Mutating an antibody Fv against the Listeria RQC P-site tRNA stabilizing factor

The starting design is an antibody Fv that sits across the strands and adjoining loops of the RQC P-site tRNA stabilizing factor from Listeria monocytogenes serovar 1/2a.

Target sequence: MATTMRLDKYLKVSRLIKRRTVAKEVAEKGRIAVNGVTAKPGTNVKSGDELVIRFGPKIVTAKIERLEENAKKEQATEMYTIIKEERTDESR

Starting design: VH: EVQLVQSGAEVKKPGASVKVSCKASGYDFLYHAVHWVRQAPGQGLEWIGGIYPKKGNTIYRRKFQGRVTMTADTSTSTVYMELSSLRSEDTAVYYCARFLPGFLDYWGQGTLVTVSS VL: DVQVTQSPSSLSASVGDRVTITCRSSQSLLDSNGINLLSWYLHKPGKAPQLLIYEASIRQSGVPDRFSGSGSGTDFTLTISSLQPEDFATYYCMQDDGGRSTFGQGTKVEIK

Folding the sequences together gives this model.
Amino acid sequence: MATTMRLDKYLKVSRLIKRRTVAKEVAEKGRIAVNGVTAKPGTNVKSGDELVIRFGPKIVTAKIERLEENAKKEQATEMYTIIKEERTDESR
Amino acid sequence: EVQLVQSGAEVKKPGASVKVSCKASGYDFLYHAVHWVRQAPGQGLEWIGGIYPKKGNTIYRRKFQGRVTMTADTSTSTVYMELSSLRSEDTAVYYCARFLPGFLDYWGQGTLVTVSS
Amino acid sequence: DVQVTQSPSSLSASVGDRVTITCRSSQSLLDSNGINLLSWYLHKPGKAPQLLIYEASIRQSGVPDRFSGSGSGTDFTLTISSLQPEDFATYYCMQDDGGRSTFGQGTKVEIK
Repeated sequence: MATTMRLDKYLKVSRLIKRRTVAKEVAEKGRIAVNGVTAKPGTNVKSGDELVIRFGPKIVTAKIERLEENAKKEQATEMYTIIKEERTDESR
Repeated sequence: EVQLVQSGAEVKKPGASVKVSCKASGYDFLYHAVHWVRQAPGQGLEWIGGIYPKKGNTIYRRKFQGRVTMTADTSTSTVYMELSSLRSEDTAVYYCARFLPGFLDYWGQGTLVTVSS
Repeated sequence: DVQVTQSPSSLSASVGDRVTITCRSSQSLLDSNGINLLSWYLHKPGKAPQLLIYEASIRQSGVPDRFSGSGSGTDFTLTISSLQPEDFATYYCMQDDGGRSTFGQGTKVEIK
């Protein structure tokens, strides 16, 4: 039972990035904050961690629910909960 | 609209502490870190550290470790920066700013802290 | 800590001039996805700093298109294509290394 996982593997297995963009595999360390801290190569994540992910002007906030090394496609969405989606460049 | 509004100017004696507030509005305060930057007279911008309000975890520039404490009050969407053991070289304008990886997109108006005998 | 060094420290220019400011990092700022964690700011006395450019080359919303950023890895440039009266200010680059930021020492752009 894994207690931590590398962020890049987590994003790939959870398919969190692909669900929110048409981009291919993205292990975005420079566009992702884990608990408010810029992710680096080799950043480890665990259950309960909060990701803030920027896709251009779009920001997605997600909570890591659990870590699965080999989740099937239909189980991948259970690895996270989307908390919020917002945009950085809206003028009002 | 995103706004960060800081508390007013402070005058302190050497050895004292100062606590500057930064009230956020117009975005989801819990999930975006707030960072602090200062500028002493005649000097450039200097990063101090940041806090992630949802969990309260902090990251500090090493030279401030042990003298700076950042906290967040989620009920008022306010972060605080406290700097202790003040010296004359701590005289500066202190800014809070909203953090995203790689940049600080919205800034408070600044708080002048003057440390003089 | 990652160091960033700006050049020049100051310059004098006239309205309409093309202005170029450089920022050099002690280590590559390029992440594994080709993203440079470098940003540029404008700062005037009595005002808060203003974000101009992030990810080395992306203009922040509301920033005039005369401002552009370029470069990758360790060498970065801010260019003002035609200097305007409101552009006389001090400019800073900033890097982000795992949530720890460092500013360059600043470049003061003064009216000639």

All structures and binding outcomes here are computational estimates, and none has been measured. Numbering is sequential along each chain and follows no antibody scheme. Binder residues are marked VH or VL.

CDR-H1 lies against target I59, T61, I83 and K84, while CDR-H2 meets target N35, G36 and E50. CDR-H3 covers target R31, A33, T38 and R54. The VL loops contribute acidic side chains, which form salt bridges with target R31, R54 and K40. This Fv is the initial working design, and each trial is compared with the working design of the moment.

Trial 1 combines VH H32R/A33N with VL D96N and ranks far worse. Beforehand, VH H32 hydrogen-bonds to target E86, VH A33 rests on target G36, and VL D96 hydrogen-bonds to target T38. The mutant cannot be placed reliably on the target, so its contacts are unknown and no single mutation can be blamed.

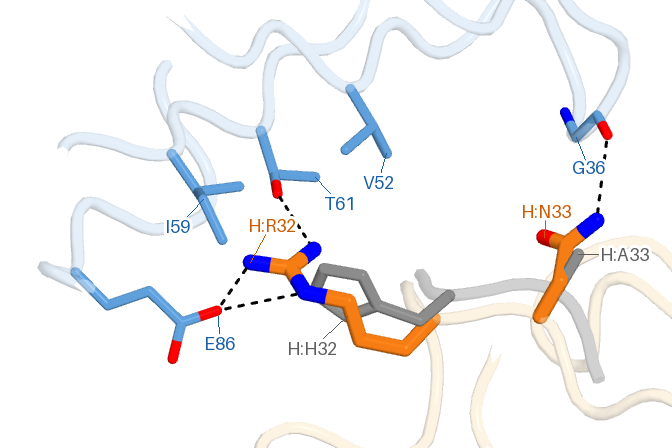
VH H32R/A33N near target G36, I59 and E86, with old side chains gray, new ones orange and target residues blue. In every panel, a dashed line is a polar contact in that particular model; the text counts only contacts that most of the models share.

With VH L30A/K54S/K55N in trial 2, predicted affinity rises sharply. VH S54 hydrogen-bonds to target E50 in place of the lysine's salt bridge. VH N55 keeps a hydrogen bond to target N35 but gives up target G48 and E50, and VH position 30 has no lasting contact either way. VH Y52, N57 and I59 gain packing against target V52, N35 and V37, respectively, while CDR-H1 loses some. Shorter side chains may let CDR-H2 settle closer, though the credit belongs to the set. This becomes the working design.

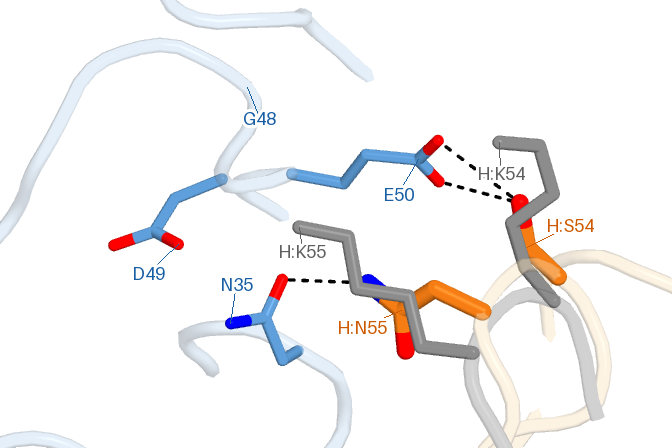
VH K54S/K55N beside target N35, G48 and E50.

Trial 3, VH P101L with VL I35V, is far inferior by the score. The proline lies on target A33 and T38, whereas the leucine leaves T38 and spreads over target R31, I32, A33 and R54. VL position 35 shifts from target R31 to K29, and VH F103 loses target R54. The larger leucine may disturb the seating of CDR-H3, but the valine could also contribute.

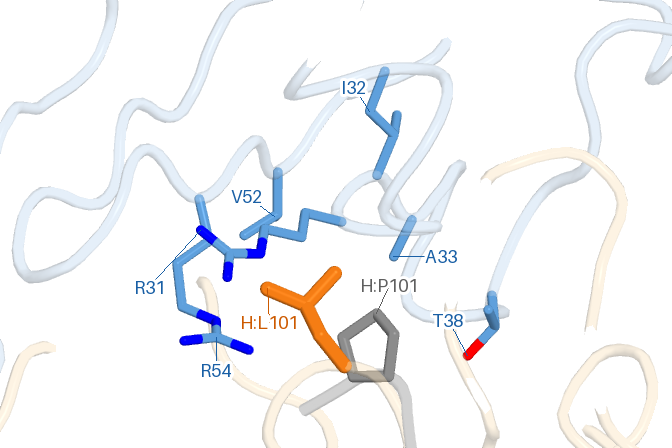
VH P101L among target R31, I32, A33, T38 and R54.

In trial 4, VH Y52F leaves predicted affinity about level and is not kept. Phenylalanine covers the same target residues, N35, G36, E50 and V52, without the hydroxyl's hydrogen bond to E50. The bond from VH H32 to target E86 also disappears. Ring packing seems to matter more here than the hydroxyl.

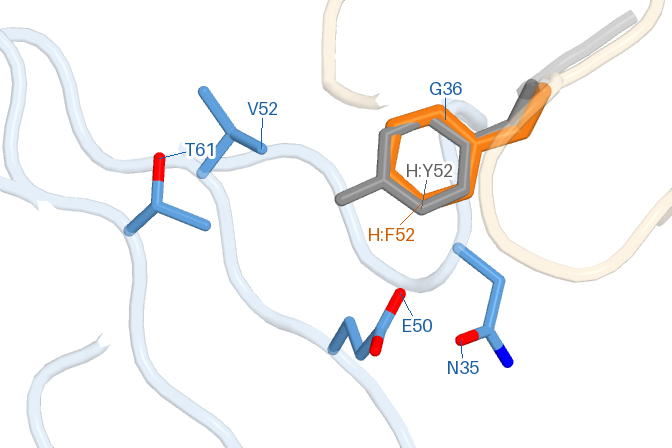
VH Y52F with target N35, G36, E50 and V52.

Trial 5 pairs VH V34T with VL N33D and ranks slightly better. VH position 34 makes no consistent target contact before or after. VL N33 touches target K29 and hydrogen-bonds to the target G30 backbone, while the aspartate lies against target P41. VL L37 gains target G30, and VL I35 loses target R31. These exchanges offer no clear cause for the small gain. Both mutations join the working design.

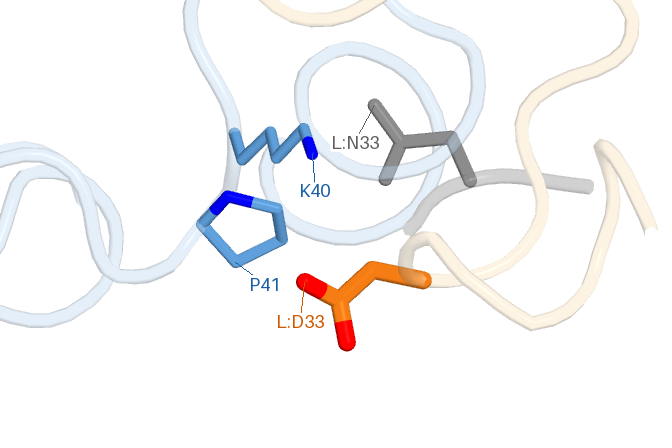
VL N33D near target K40 and P41, with the old binder overlaid on the new pose.

VH S54H with VL Y54W, in trial 6, is less likely to bind, by the model. The histidine retains the hydrogen bond to target E50 and adds packing there. VL position 54, in the framework, only grazes target R54 with either ring, but neighboring VL E55 loses its salt bridge to that arginine. Extra bulk at either site could be responsible.

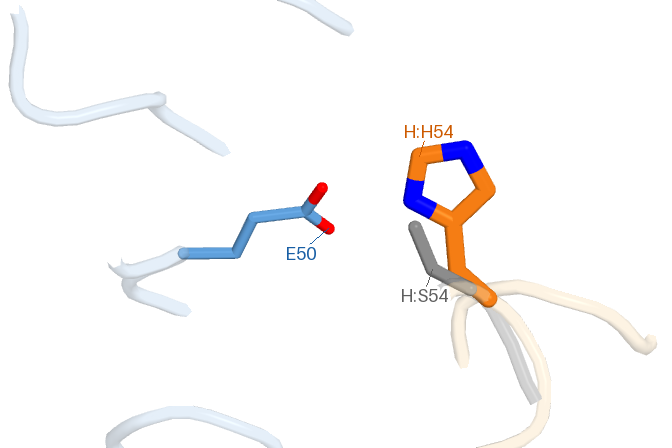
VH S54H next to target E50.

Trial 7 makes VH H32S/A33Y and VL D97R, and predicted affinity falls steeply. No dependable pose emerges. The mutations remove the histidine that bonds to target E86, put a large ring where alanine meets target G36, and reverse the charge paired with target K40. Each is a plausible cost, and this trial cannot separate them.

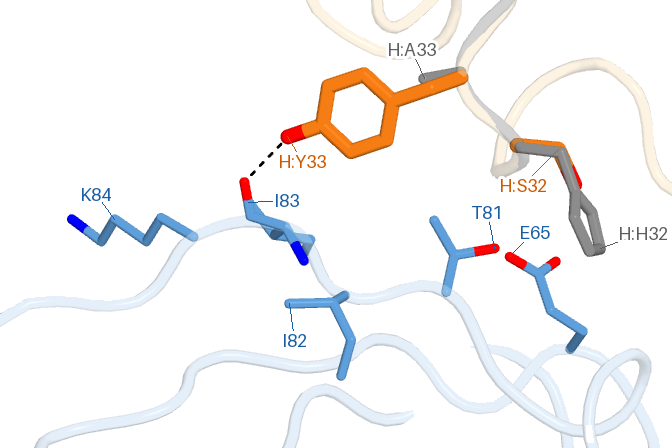
VH H32S/A33Y with target E65, I82, I83 and K84, the old binder overlaid on the new pose.

Trial 8 tests VH A33Q alone, and it ranks far worse. This one mutation is enough to leave the Fv without a reliable placement. Alanine's methyl group lies against target G36, and because glycine has no side chain, that means a close approach to the backbone. There is probably no room for glutamine, which would also fit the results with asparagine and tyrosine here.

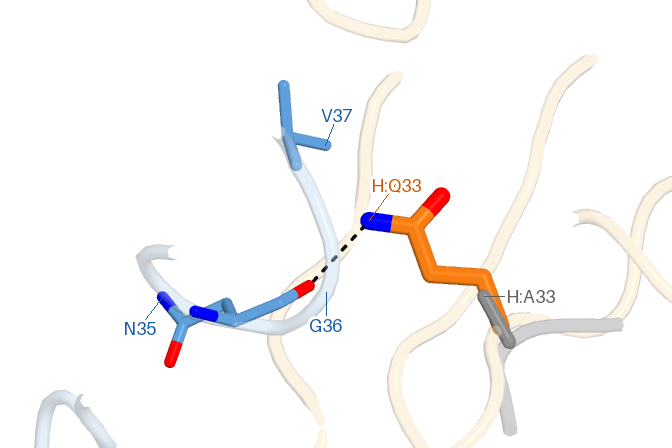
VH A33Q near target N35, G36 and V37, with the old binder overlaid on the new pose.

In trial 9, VH P101W with VL G99N proves far inferior by the score. In the working design, the proline fits against target A33 and T38, and the glycine just brushes target V37 and T38. The mutant's pose is too uncertain to read. Enlarging both residues beside the same target loop may crowd it.

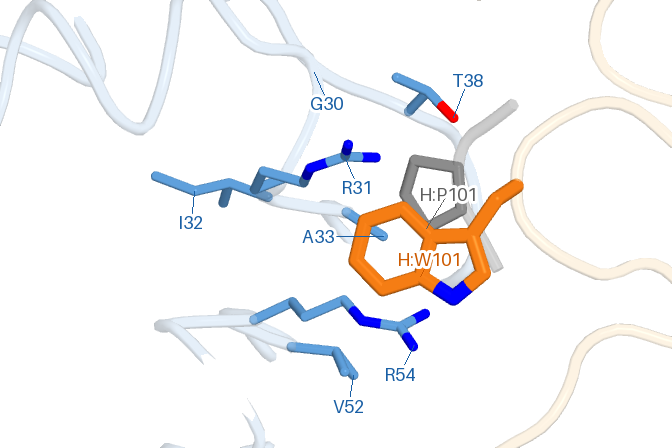
VH P101W among target R31, A33, T38 and R54.

Trial 10, VH P101I with VL D33N/I35F, probably ranks worse. Isoleucine leaves target T38, contacts target R31, I32, A33 and V52, and hydrogen-bonds through its backbone to target R54. VL N33 returns to target K29 and G30, while VL position 35 trades target K29, G30 and K40 for R31. Despite the new contacts, VH A33 comes away from target G36 and VL L37 from target G30, suggesting a shifted fit. The working design stays as it is.

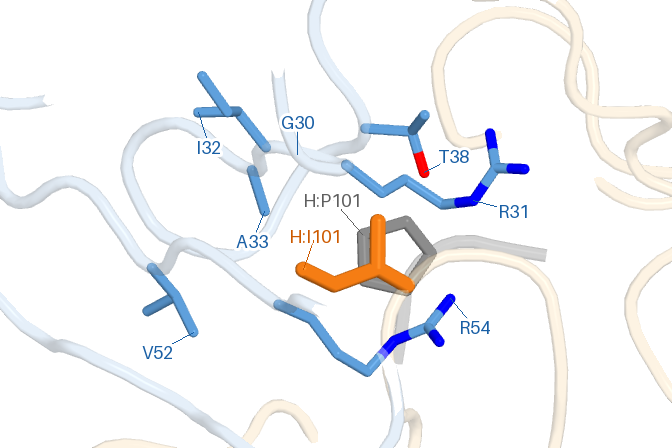
VH P101I with target R31, I32, A33, T38, V52 and R54.

Trial 11 is the lone reversion VL D33N, which ranks about the same. The side chain moves from target P41 to target A27 and K29, hydrogen-bonding to the A27 backbone. The negative charge therefore seems dispensable and is not an evident source of the gain in trial 5. The working design keeps the aspartate.

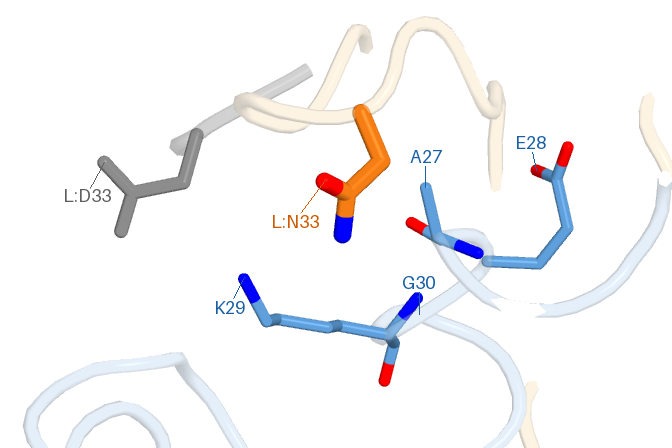
VL D33N beside target A27, E28, K29 and G30, with the old binder overlaid on the new pose.

VL L29I, in trial 12, raises predicted affinity. Neither leucine nor isoleucine holds a contact with the target, so the contacts do not explain the result. An effect of the beta-branched side chain on the shape of CDR-L1 is one possibility. The mutation is carried into the working design.

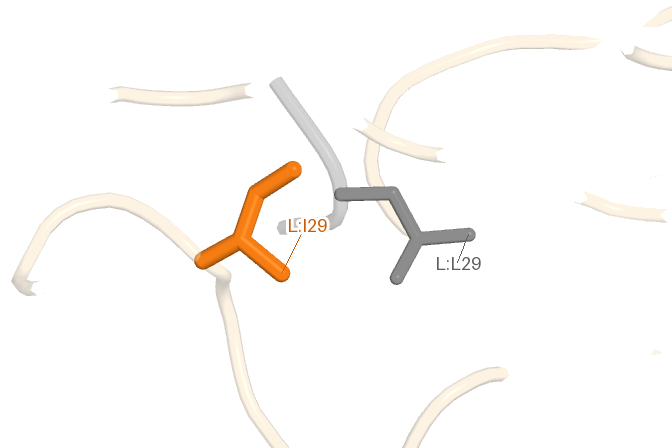
VL L29I, with the old binder overlaid on the new pose and no target residue near enough to draw.

Trial 13 introduces VL S32W and is inferior by the score. Serine only skims target K40, whereas tryptophan lies against target E28, A39, K40 and P41. VH also picks up contacts with target R92. The added contacts do not account for the decline, although covering charged surface residues with a large ring may cost them favorable interactions with water.

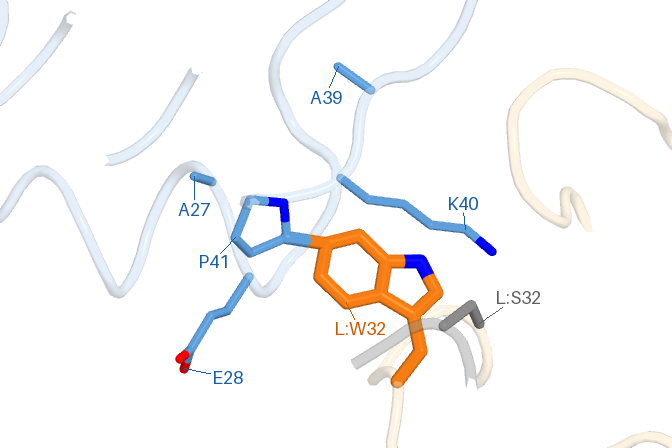
VL S32W near target E28, A39, K40 and P41, with the old binder overlaid on the new pose.

With VH S54N in trial 14, the Fv is much less likely to bind, by the model. Both residues hydrogen-bond to target E50, so that bond alone does not explain the preference for serine. Elsewhere, VH L100 loses target I59, and VL D33 comes close to the like charge of target E28. The larger side chain may shift the whole Fv, a reading consistent with the lower-ranked designs carrying lysine or histidine here.

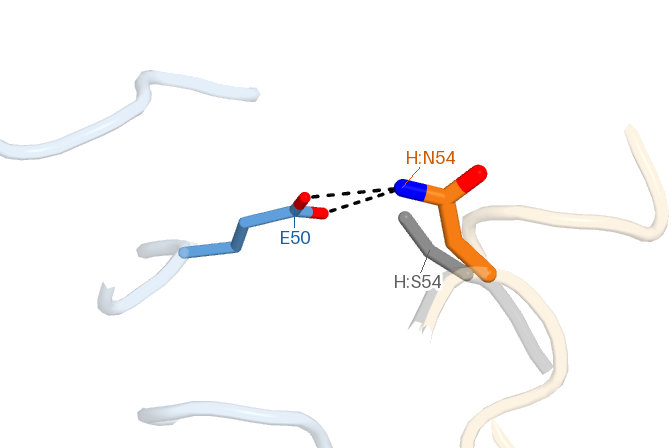
VH S54N next to target E50.

Trial 15 combines VH Y52Q/N57Y with VL Y54D and ranks far worse. The mutant has no trustworthy pose. It lacks the ring that covers target N35, G36, E50 and V52, as well as the asparagine that bonds to the target N35 backbone. VL Y54 has only a marginal contact with target R54, so the VH mutations are the likelier cause, though neither is tested alone.

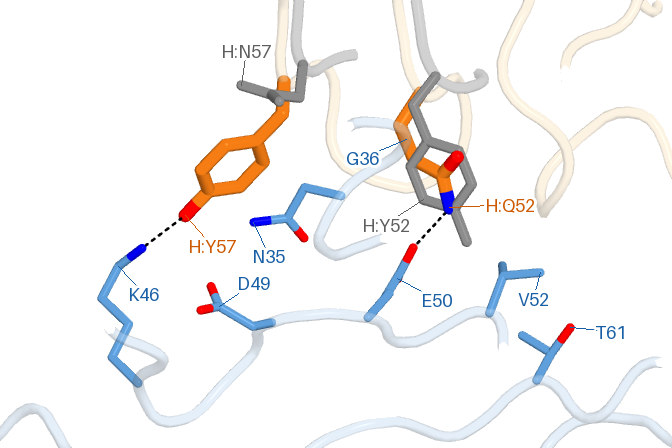
VH Y52Q/N57Y with target N35, G36, E50 and V52.

The best design overall is the working design from trial 12, carrying VH L30A/V34T/K54S/K55N and VL L29I/N33D. It ranks far better than the start, and its interface is predicted with confidence.

Final design: VH: EVQLVQSGAEVKKPGASVKVSCKASGYDFAYHATHWVRQAPGQGLEWIGGIYPSNGNTIYRRKFQGRVTMTADTSTSTVYMELSSLRSEDTAVYYCARFLPGFLDYWGQGTLVTVSS VL: DVQVTQSPSSLSASVGDRVTITCRSSQSILDSDGINLLSWYLHKPGKAPQLLIYEASIRQSGVPDRFSGSGSGTDFTLTISSLQPEDFATYYCMQDDGGRSTFGQGTKVEIK

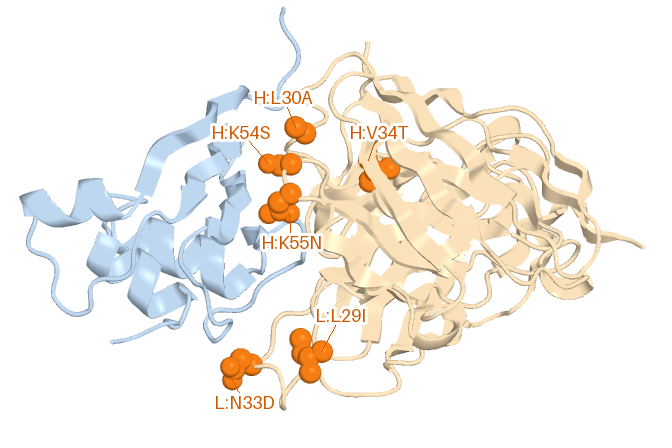
The whole final complex, with the target pale blue, the binder pale orange and side chains that differ from the start as orange spheres.

The predictions favor a close fit around target N35, G36 and E50. That means an aromatic ring at VH 52, with or without its hydroxyl, and short hydrogen-bonding side chains nearby: serine at VH 54 and, on less direct evidence, asparagine at VH 55 and 57. Alanine is preferred at VH 33. Proline appears best at VH 101, against target A33 and T38, although its replacements all come with other mutations. Isoleucine is favored over leucine at VL 29 despite having no steady contact.

Around this center, the best design meets the target's basic residues with acids: VH D28 with target K84, VL E55 with target R31 and R54, and VL D97 with target K40. VH H32 and VL D96 hydrogen-bond to target E86 and T38, respectively, and VH Y31, I59, L100 and F103, with VL I35 and L37, supply aromatic and aliphatic packing. None of these is tested individually.

The predictions argue against enlarging VH 33 or VH 54, even with a polar residue, against tryptophan at VL 32, and more tentatively against bulky hydrophobic residues at VH 101. On this target, a side chain that touches more surface does not necessarily raise predicted affinity.